User: My starting design is a 94-residue minibinder: SPPFISEAQREIVARLLEGRADESDVAEEIRRLLEEAAREPDPAKRLDYIVEHTRYAPLHALMTGGKPVEIRFRADQPDVLPAGRVRADFDFDQ
Its target is an acyl-CoA thioester hydrolase from Alteromonadaceae: MAFVVKHVEMHNNAPARFNQMLSIHSHIVELKGASMTFKQDIINAQDQKLLVTVQAKIACVDLANMRPRRIPEAMLGEFSRVI

Predicted starting complex, target first:
Amino acid sequence: MAFVVKHVEMHNNAPARFNQMLSIHSHIVELKGASMTFKQDIINAQDQKLLVTVQAKIACVDLANMRPRRIPEAMLGEFSRVI
Amino acid sequence: SPPFISEAQREIVARLLEGRADESDVAEEIRRLLEEAAREPDPAKRLDYIVEHTRYAPLHALMTGGKPVEIRFRADQPDVLPAGRVRADFDFDQ
């Protein structure tokens, strides 16, 4: 099996500068049987300005035919703990 | 598309599981890939960087329990190219 990107959107709002502290937050915003959506933010930790945000939808597929398949139950369990 | 965890990502996970790496190693790689995407003027290569980072993002969420991680930005960088929106849809039912 493999995970493939179905949709991605990235906003690069501001540059990072040398020696800044960055806060990186990654979380799953939606989990389904064959797909998940995650969001990631990169933030200047000192002034809380948003630098980069990404939202992406990832699908689980069968490598042989690239058709959707269910995420293995063990992986669904692991991802469910971090929503 | 490559497996959920690539060979490049396995060393970070192995180090973390043995207490030699932490979530900041994964966070720095995510930052690096997204900054490379922001600097890349070629739309196709920019998209490749964004896709590559998606192999790390679920791993980072698992490793951190969904909590933010702070890192210090240490790379010497040229000016980052002006921010833009990158949006793509992929059809895998071909």
How does the design sit on it?

Expert: The predictions cannot place it reliably. All structures and binding effects here come from computation rather than measurement.

User: Weaker or stronger: the binder with R85T, in its second strand?

Expert: Stronger, as predicted, making this the incumbent, the best design so far and the base for further substitutions. Thr85 touches target Glu9 and hydrogen-bonds to His11. Threonine's preference for strands may help.

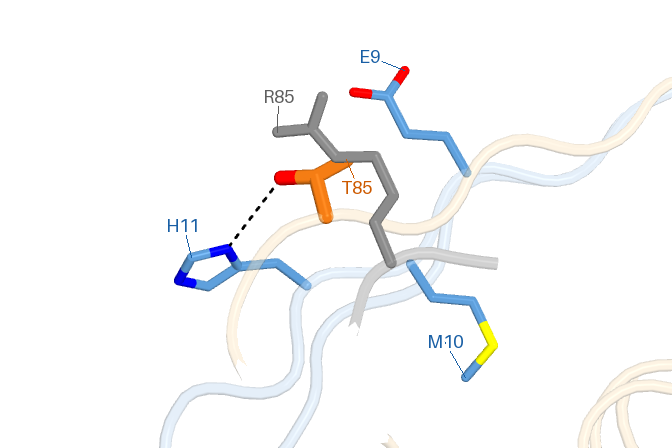
R85T, with the old side chain gray, the new orange, and target Glu9, Met10 and His11 blue. Dashes in these pictures mark polar contacts in a single prediction; the discussion ignores those that don't recur across predictions.

User: Binder Pro58, in helix 3, touches target Met36 and Phe38. How does P58I alter the interaction?

Expert: The predicted interaction is enhanced, and the substitution stays. The isoleucine meets target Phe38 and Ile58, probably suiting both this hydrophobic patch and the helix better than proline.

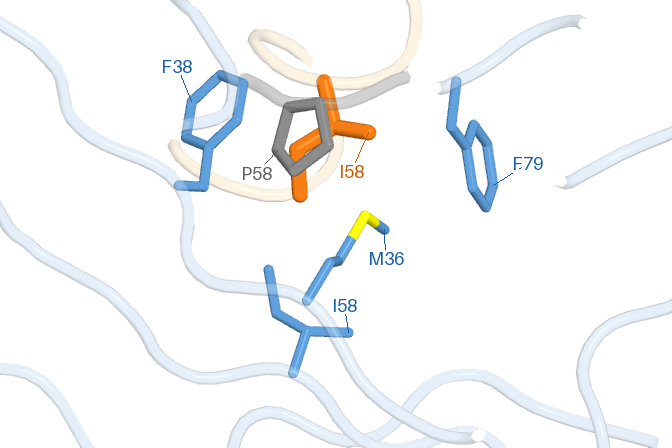
P58I beside target Met36, Phe38, Ile58 and Phe79.

User: Binder Val13 has no steady contact, and Val86 grazes target Val8. Classify V13Q/V86L.

Expert: Affinity-enhancing in the prediction; both carry forward. Gln13 brushes target Phe3, while Leu86 pairs backbones with target Met10. Better strand pairing may contribute, though neither substitution is isolated.

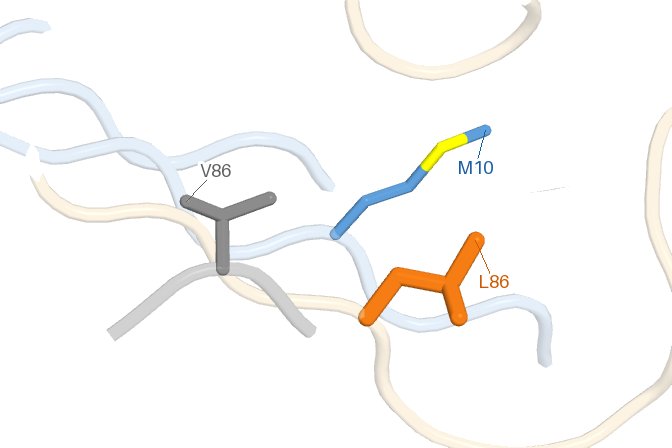
V86L beside target Met10, with the old binder laid onto the new pose.

User: Binder Phe73 touches target Ala16, Arg17 and Leu22. Binder Arg74 grazes target Phe18, Arg87 meets target His7 and Glu9, and Ala88 pairs with target Val8. Does F73M/R74E/R87M/A88L gain affinity?

Expert: No, predicted affinity falls, and the incumbent stands. Backbone pairing at 73 and 88 survives, but Met73 loses target Ala16 and Arg17, and Met87 loses target Glu9, possibly explaining the decline.

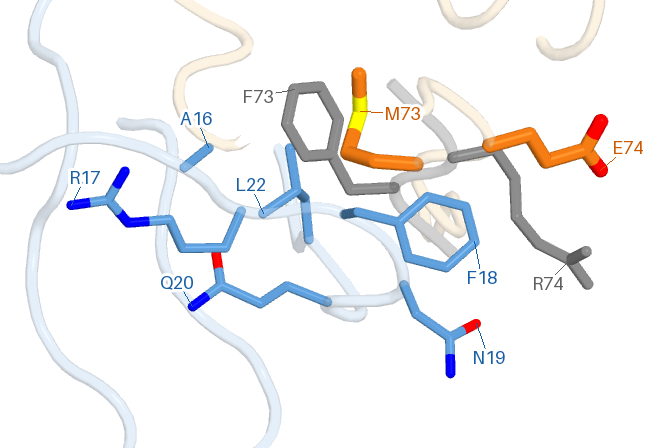
F73M/R74E beside target Ala16 through Gln20 and Leu22.

User: Binder Phe90 lies against target Val5 and Lys6. Does F90T enhance binding?

Expert: No, computed binding is about the same, so Phe90 stays. Threonine keeps the strand pairing and adds hydrogen bonds to the backbone of both target residues, perhaps offsetting lost packing.

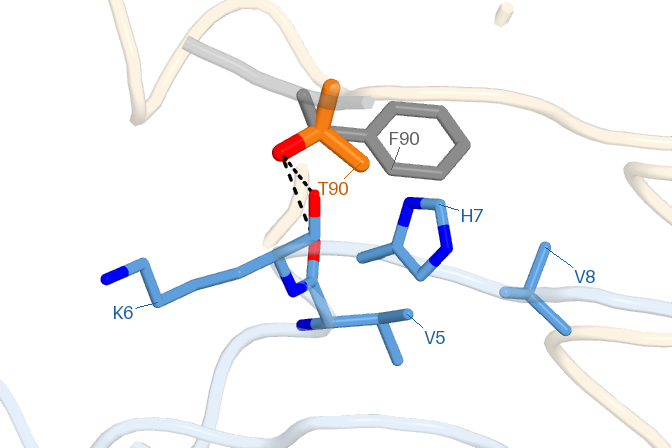
F90T beside target Val5 through Val8.

User: Binder Ala61 touches target Phe38, and Glu70 hydrogen-bonds to target Ser23. Say whether A61L/E70V raises binding.

Expert: It doesn't; predicted binding drops sharply, and the pair is rejected. Leu61 adds target His27 and Ile28, while Val70 trades target Ser23 for His25. Binder Val69 loses its pairing with target Ile24, suggesting a disturbed strand in this combination.

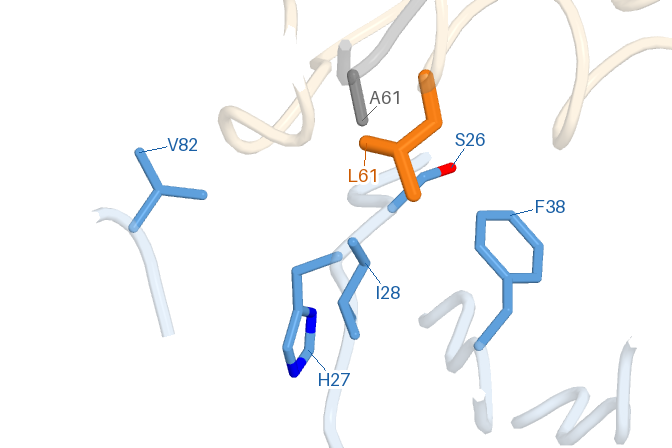
A61L beside target His27, Ile28, Phe38 and Val82.

User: Binder Pro78 makes a backbone hydrogen bond to target Arg17, and Asp89 bonds to target His7. Weaker or stronger with P78M/D89E?

Expert: Neither, by prediction, so the incumbent remains. Met78 merely brushes target Ala16, while Glu89 keeps the histidine bond and adds packing. The pose shifts, and gains may cancel losses.

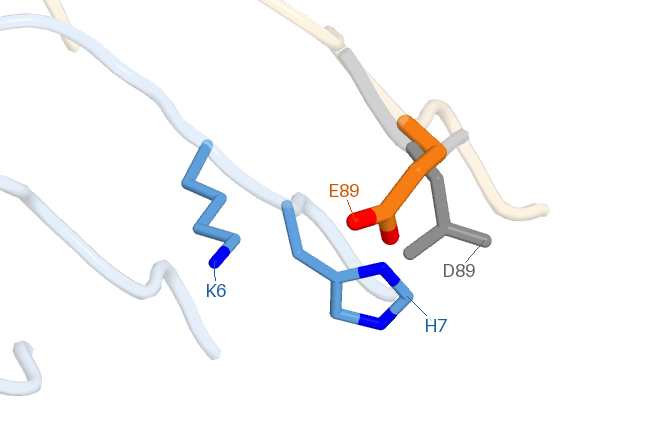
D89E beside target Lys6 and His7.

User: Binder Ala61 still touches target Phe38, and Ile71 pairs with target Leu22. How does A61L/I71V alter the interaction?

Expert: The modelled interaction is enhanced, giving a new incumbent. Leu61 reaches target His27, Ile28, Phe38 and Val82, and Val71 preserves the pairing. The wider hydrophobic contact may help, but its value apparently depends on the accompanying substitution.

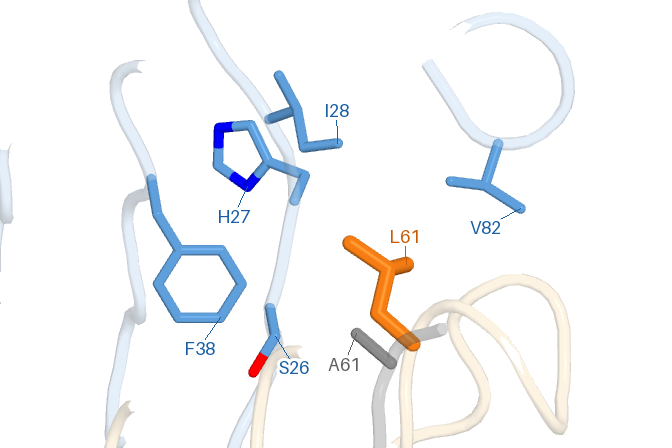
A61L among target His27, Ile28, Phe38 and Val82.

User: Binder Glu70 bonds to target Ser23, Gln77 lacks steady contacts, Ala83 grazes target Asn12, and Phe90 meets target Val5 and Lys6. Classify E70V/Q77P/A83P/F90Y.

Expert: Predicted to be affinity-enhancing; all four are kept. Tyr90 adds target Val8, while the others touch only lightly. The prolines may stiffen their loops, but credit cannot be assigned. Leu61 and Val70 now coexist, so their earlier setback seems to depend on context.

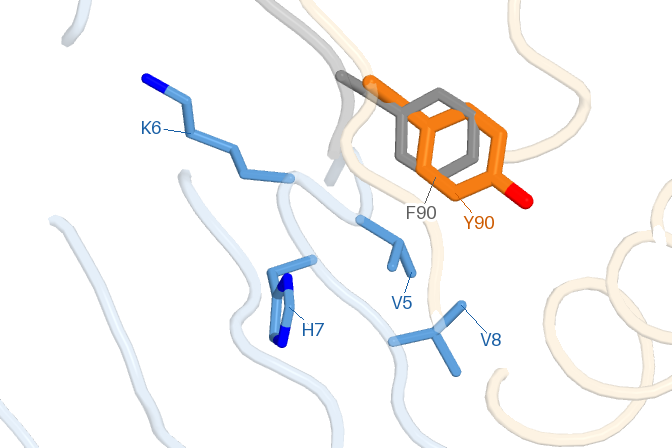
F90Y beside target Val5 through Val8.

User: Binder Ser6 grazes target Ala2 and Phe3, Val51 touches target Val5 and Val8, Val69 pairs with target Ile24, and Phe92 meets target Val4 and Met66. Does S6N/V51W/V69I/F92R gain affinity?

Expert: No, computed affinity falls steeply, and none is kept. Trp51 exchanges target Val8 for Ile58, and Arg92 only skims target Val4. Excess bulk at 51 or lost aromatic packing at 92 could be responsible.

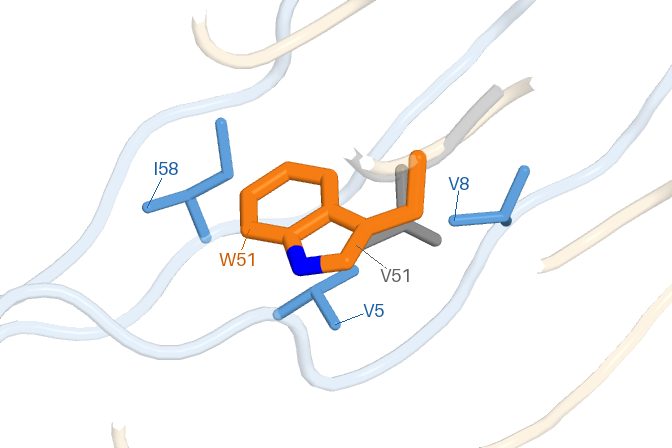
V51W beside target Val5, Val8 and Ile58.

User: Binder Gln9 bonds to target Met1's backbone, Gln13 touches target Met75, Arg74 grazes target Phe18, and Arg87 forms a salt bridge with target Glu9. Does Q9L/Q13R/R74F/R87L enhance binding?

Expert: No, it greatly reduces predicted binding, and the incumbent holds. Phe74 settles against target Phe18, but Arg13 has no steady partner, and the leucines cannot supply the hydrogen bond or salt bridge. Those polar losses plausibly outweigh the added packing.

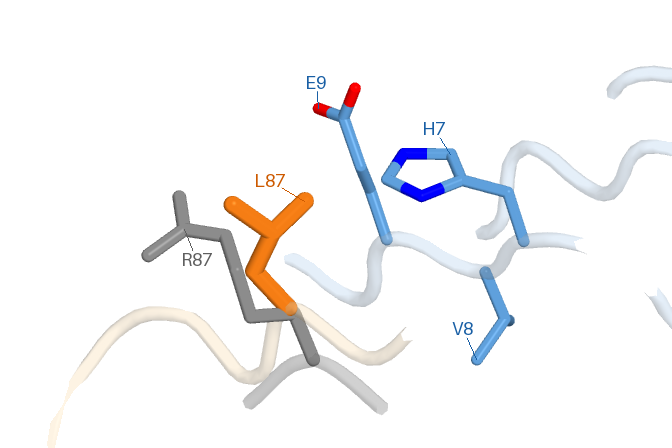
R87L beside target His7, Val8 and Glu9.

User: Binder Gln9 lies along target Met1 through Phe3, and Pro68 rests on target His25. Say whether Q9N/P68Y raises binding.

Expert: It doesn't; expected binding is far lower, so both are dropped. No reliable pose remains to explain why. Asparagine might be too short, or tyrosine might disrupt the loop.

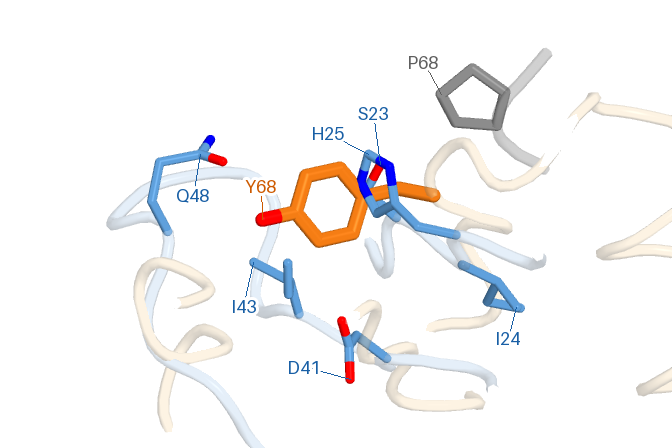
P68Y laid onto the earlier pose, near target Ser23, Ile24 and His25.

User: Binder Leu62 touches target Glu78 and Phe79, with a backbone hydrogen bond to Arg81. Weaker or stronger with L62E?

Expert: Far weaker in the prediction, so leucine stays. The pose shifts, leaving Glu62 skimming target Phe3, Met75 and Phe79. A negative charge probably fits poorly on this largely hydrophobic surface beside target Glu78.

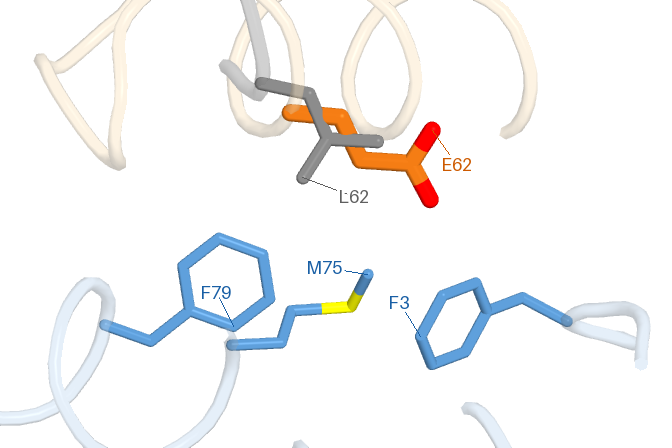
L62E near target Phe3, Met75 and Phe79, with the old binder laid onto the new pose.

User: Binder Leu62 has those same contacts, and Asp76 grazes target Phe18. How does L62F/D76S alter the interaction?

Expert: The predicted interaction is greatly diminished, and neither is adopted. The binder has no dependable placement. Phenylalanine may not fit where leucine does, though D76S could also be responsible.

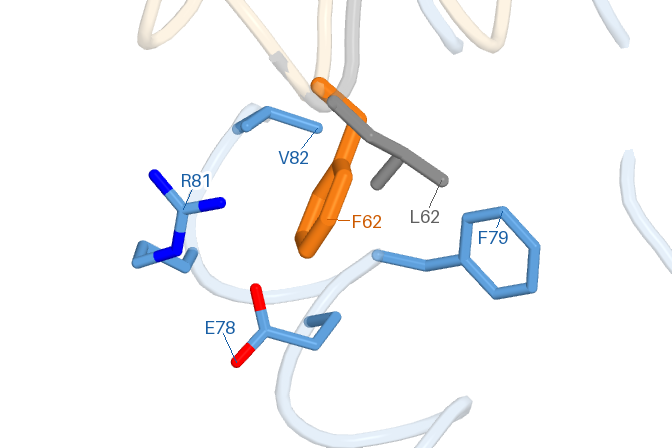
L62F laid onto the earlier pose, near target Glu78, Phe79, Arg81 and Val82.

User: Binder Tyr90 covers target Val5, Lys6 and Val8. Classify Y90R.

Expert: Affinity-reducing, as modelled, so tyrosine stays. Arg90 keeps the backbone pairing but loses target Val8. Since threonine earlier matches phenylalanine here, positive charge beside target Lys6 may matter more than the missing ring.

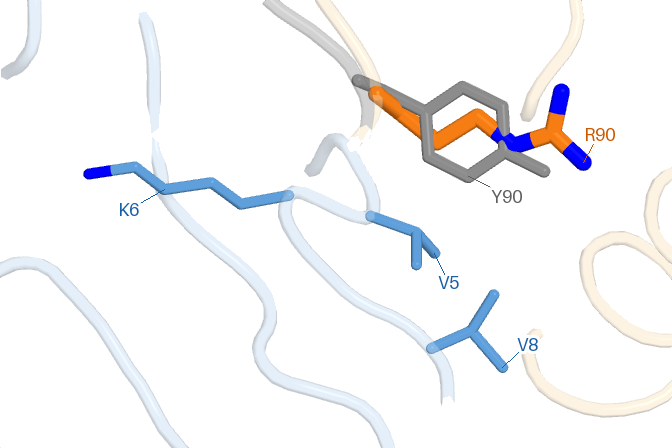
Y90R beside target Val5, Lys6 and Val8.

User: Binder Ile5 has no steady contact, while Arg72 hydrogen-bonds to target Asn19 and touches Met21. Does I5S/R72L gain affinity?

Expert: No, predicted affinity plunges, and the incumbent remains. The pose becomes uncertain. Losing arginine's hydrogen bonds is a plausible cause, but I5S might also affect the binder's fold.

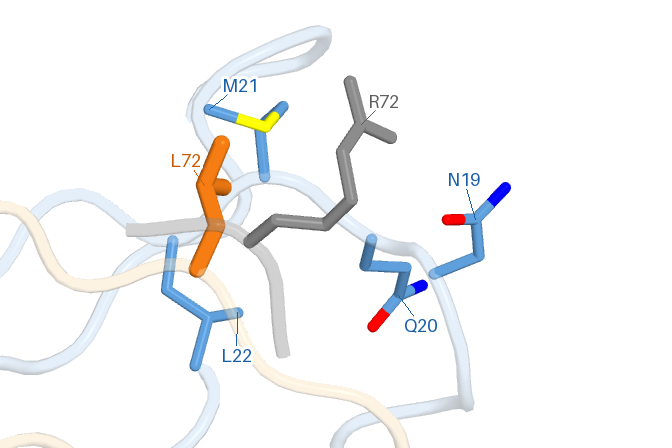
R72L laid onto the earlier pose, near target Asn19 through Leu22.

User: Which design is best overall?

Expert: The one carrying V13Q/P58I/A61L/E70V/I71V/Q77P/A83P/R85T/V86L/F90Y, which has a confidently modelled interface and far better predicted binding than the start.
Its sequence is: SPPFISEAQREIQARLLEGRADESDVAEEIRRLLEEAAREPDPAKRLDYIVEHTRYAILHLLMTGGKPVVVRFRADPPDVLPPGTLRADYDFDQ

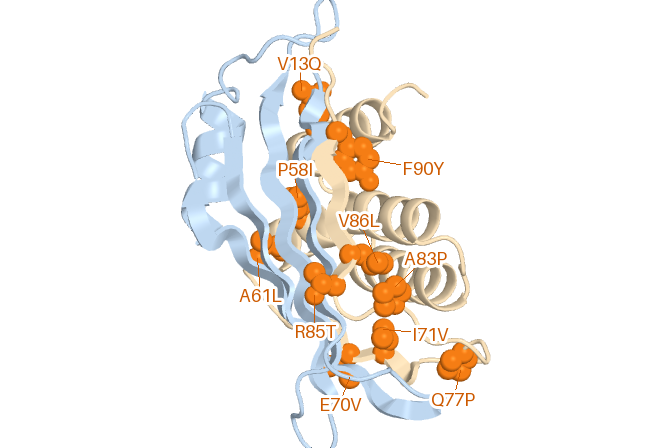
The final complex, with the target pale blue, the binder pale orange, and side chains that differ from the start as orange spheres.

User: What does this target want from a binder?

Expert: The predictions favor two strands pairing with the target's backbone: binder 69 to 73 along target Asn19 to Ile24, and binder 84 to 90 along target Lys6 to Asn12. Their side chains add polar links, from Arg72 to target Asn19, Thr85 to target His11 and Arg87 to target Glu9, while binder Gln9 holds the target's N-terminus. Binder Phe73, Tyr90 and Phe92 supply aromatic packing.

On helix 3, they favor medium aliphatic side chains: Val51 against target Val5 and Val8, Ile58 against target Phe38, Leu61 against target Ile28 and Val82, and Leu62 against target Phe79.

They disfavor proline at binder position 58, glutamate at 62, and arginine at 85 or 90. Less certainly, because those substitutions come in groups, they argue against large aromatics at 51, 62 or 68 and against trading the polar links for hydrophobic side chains.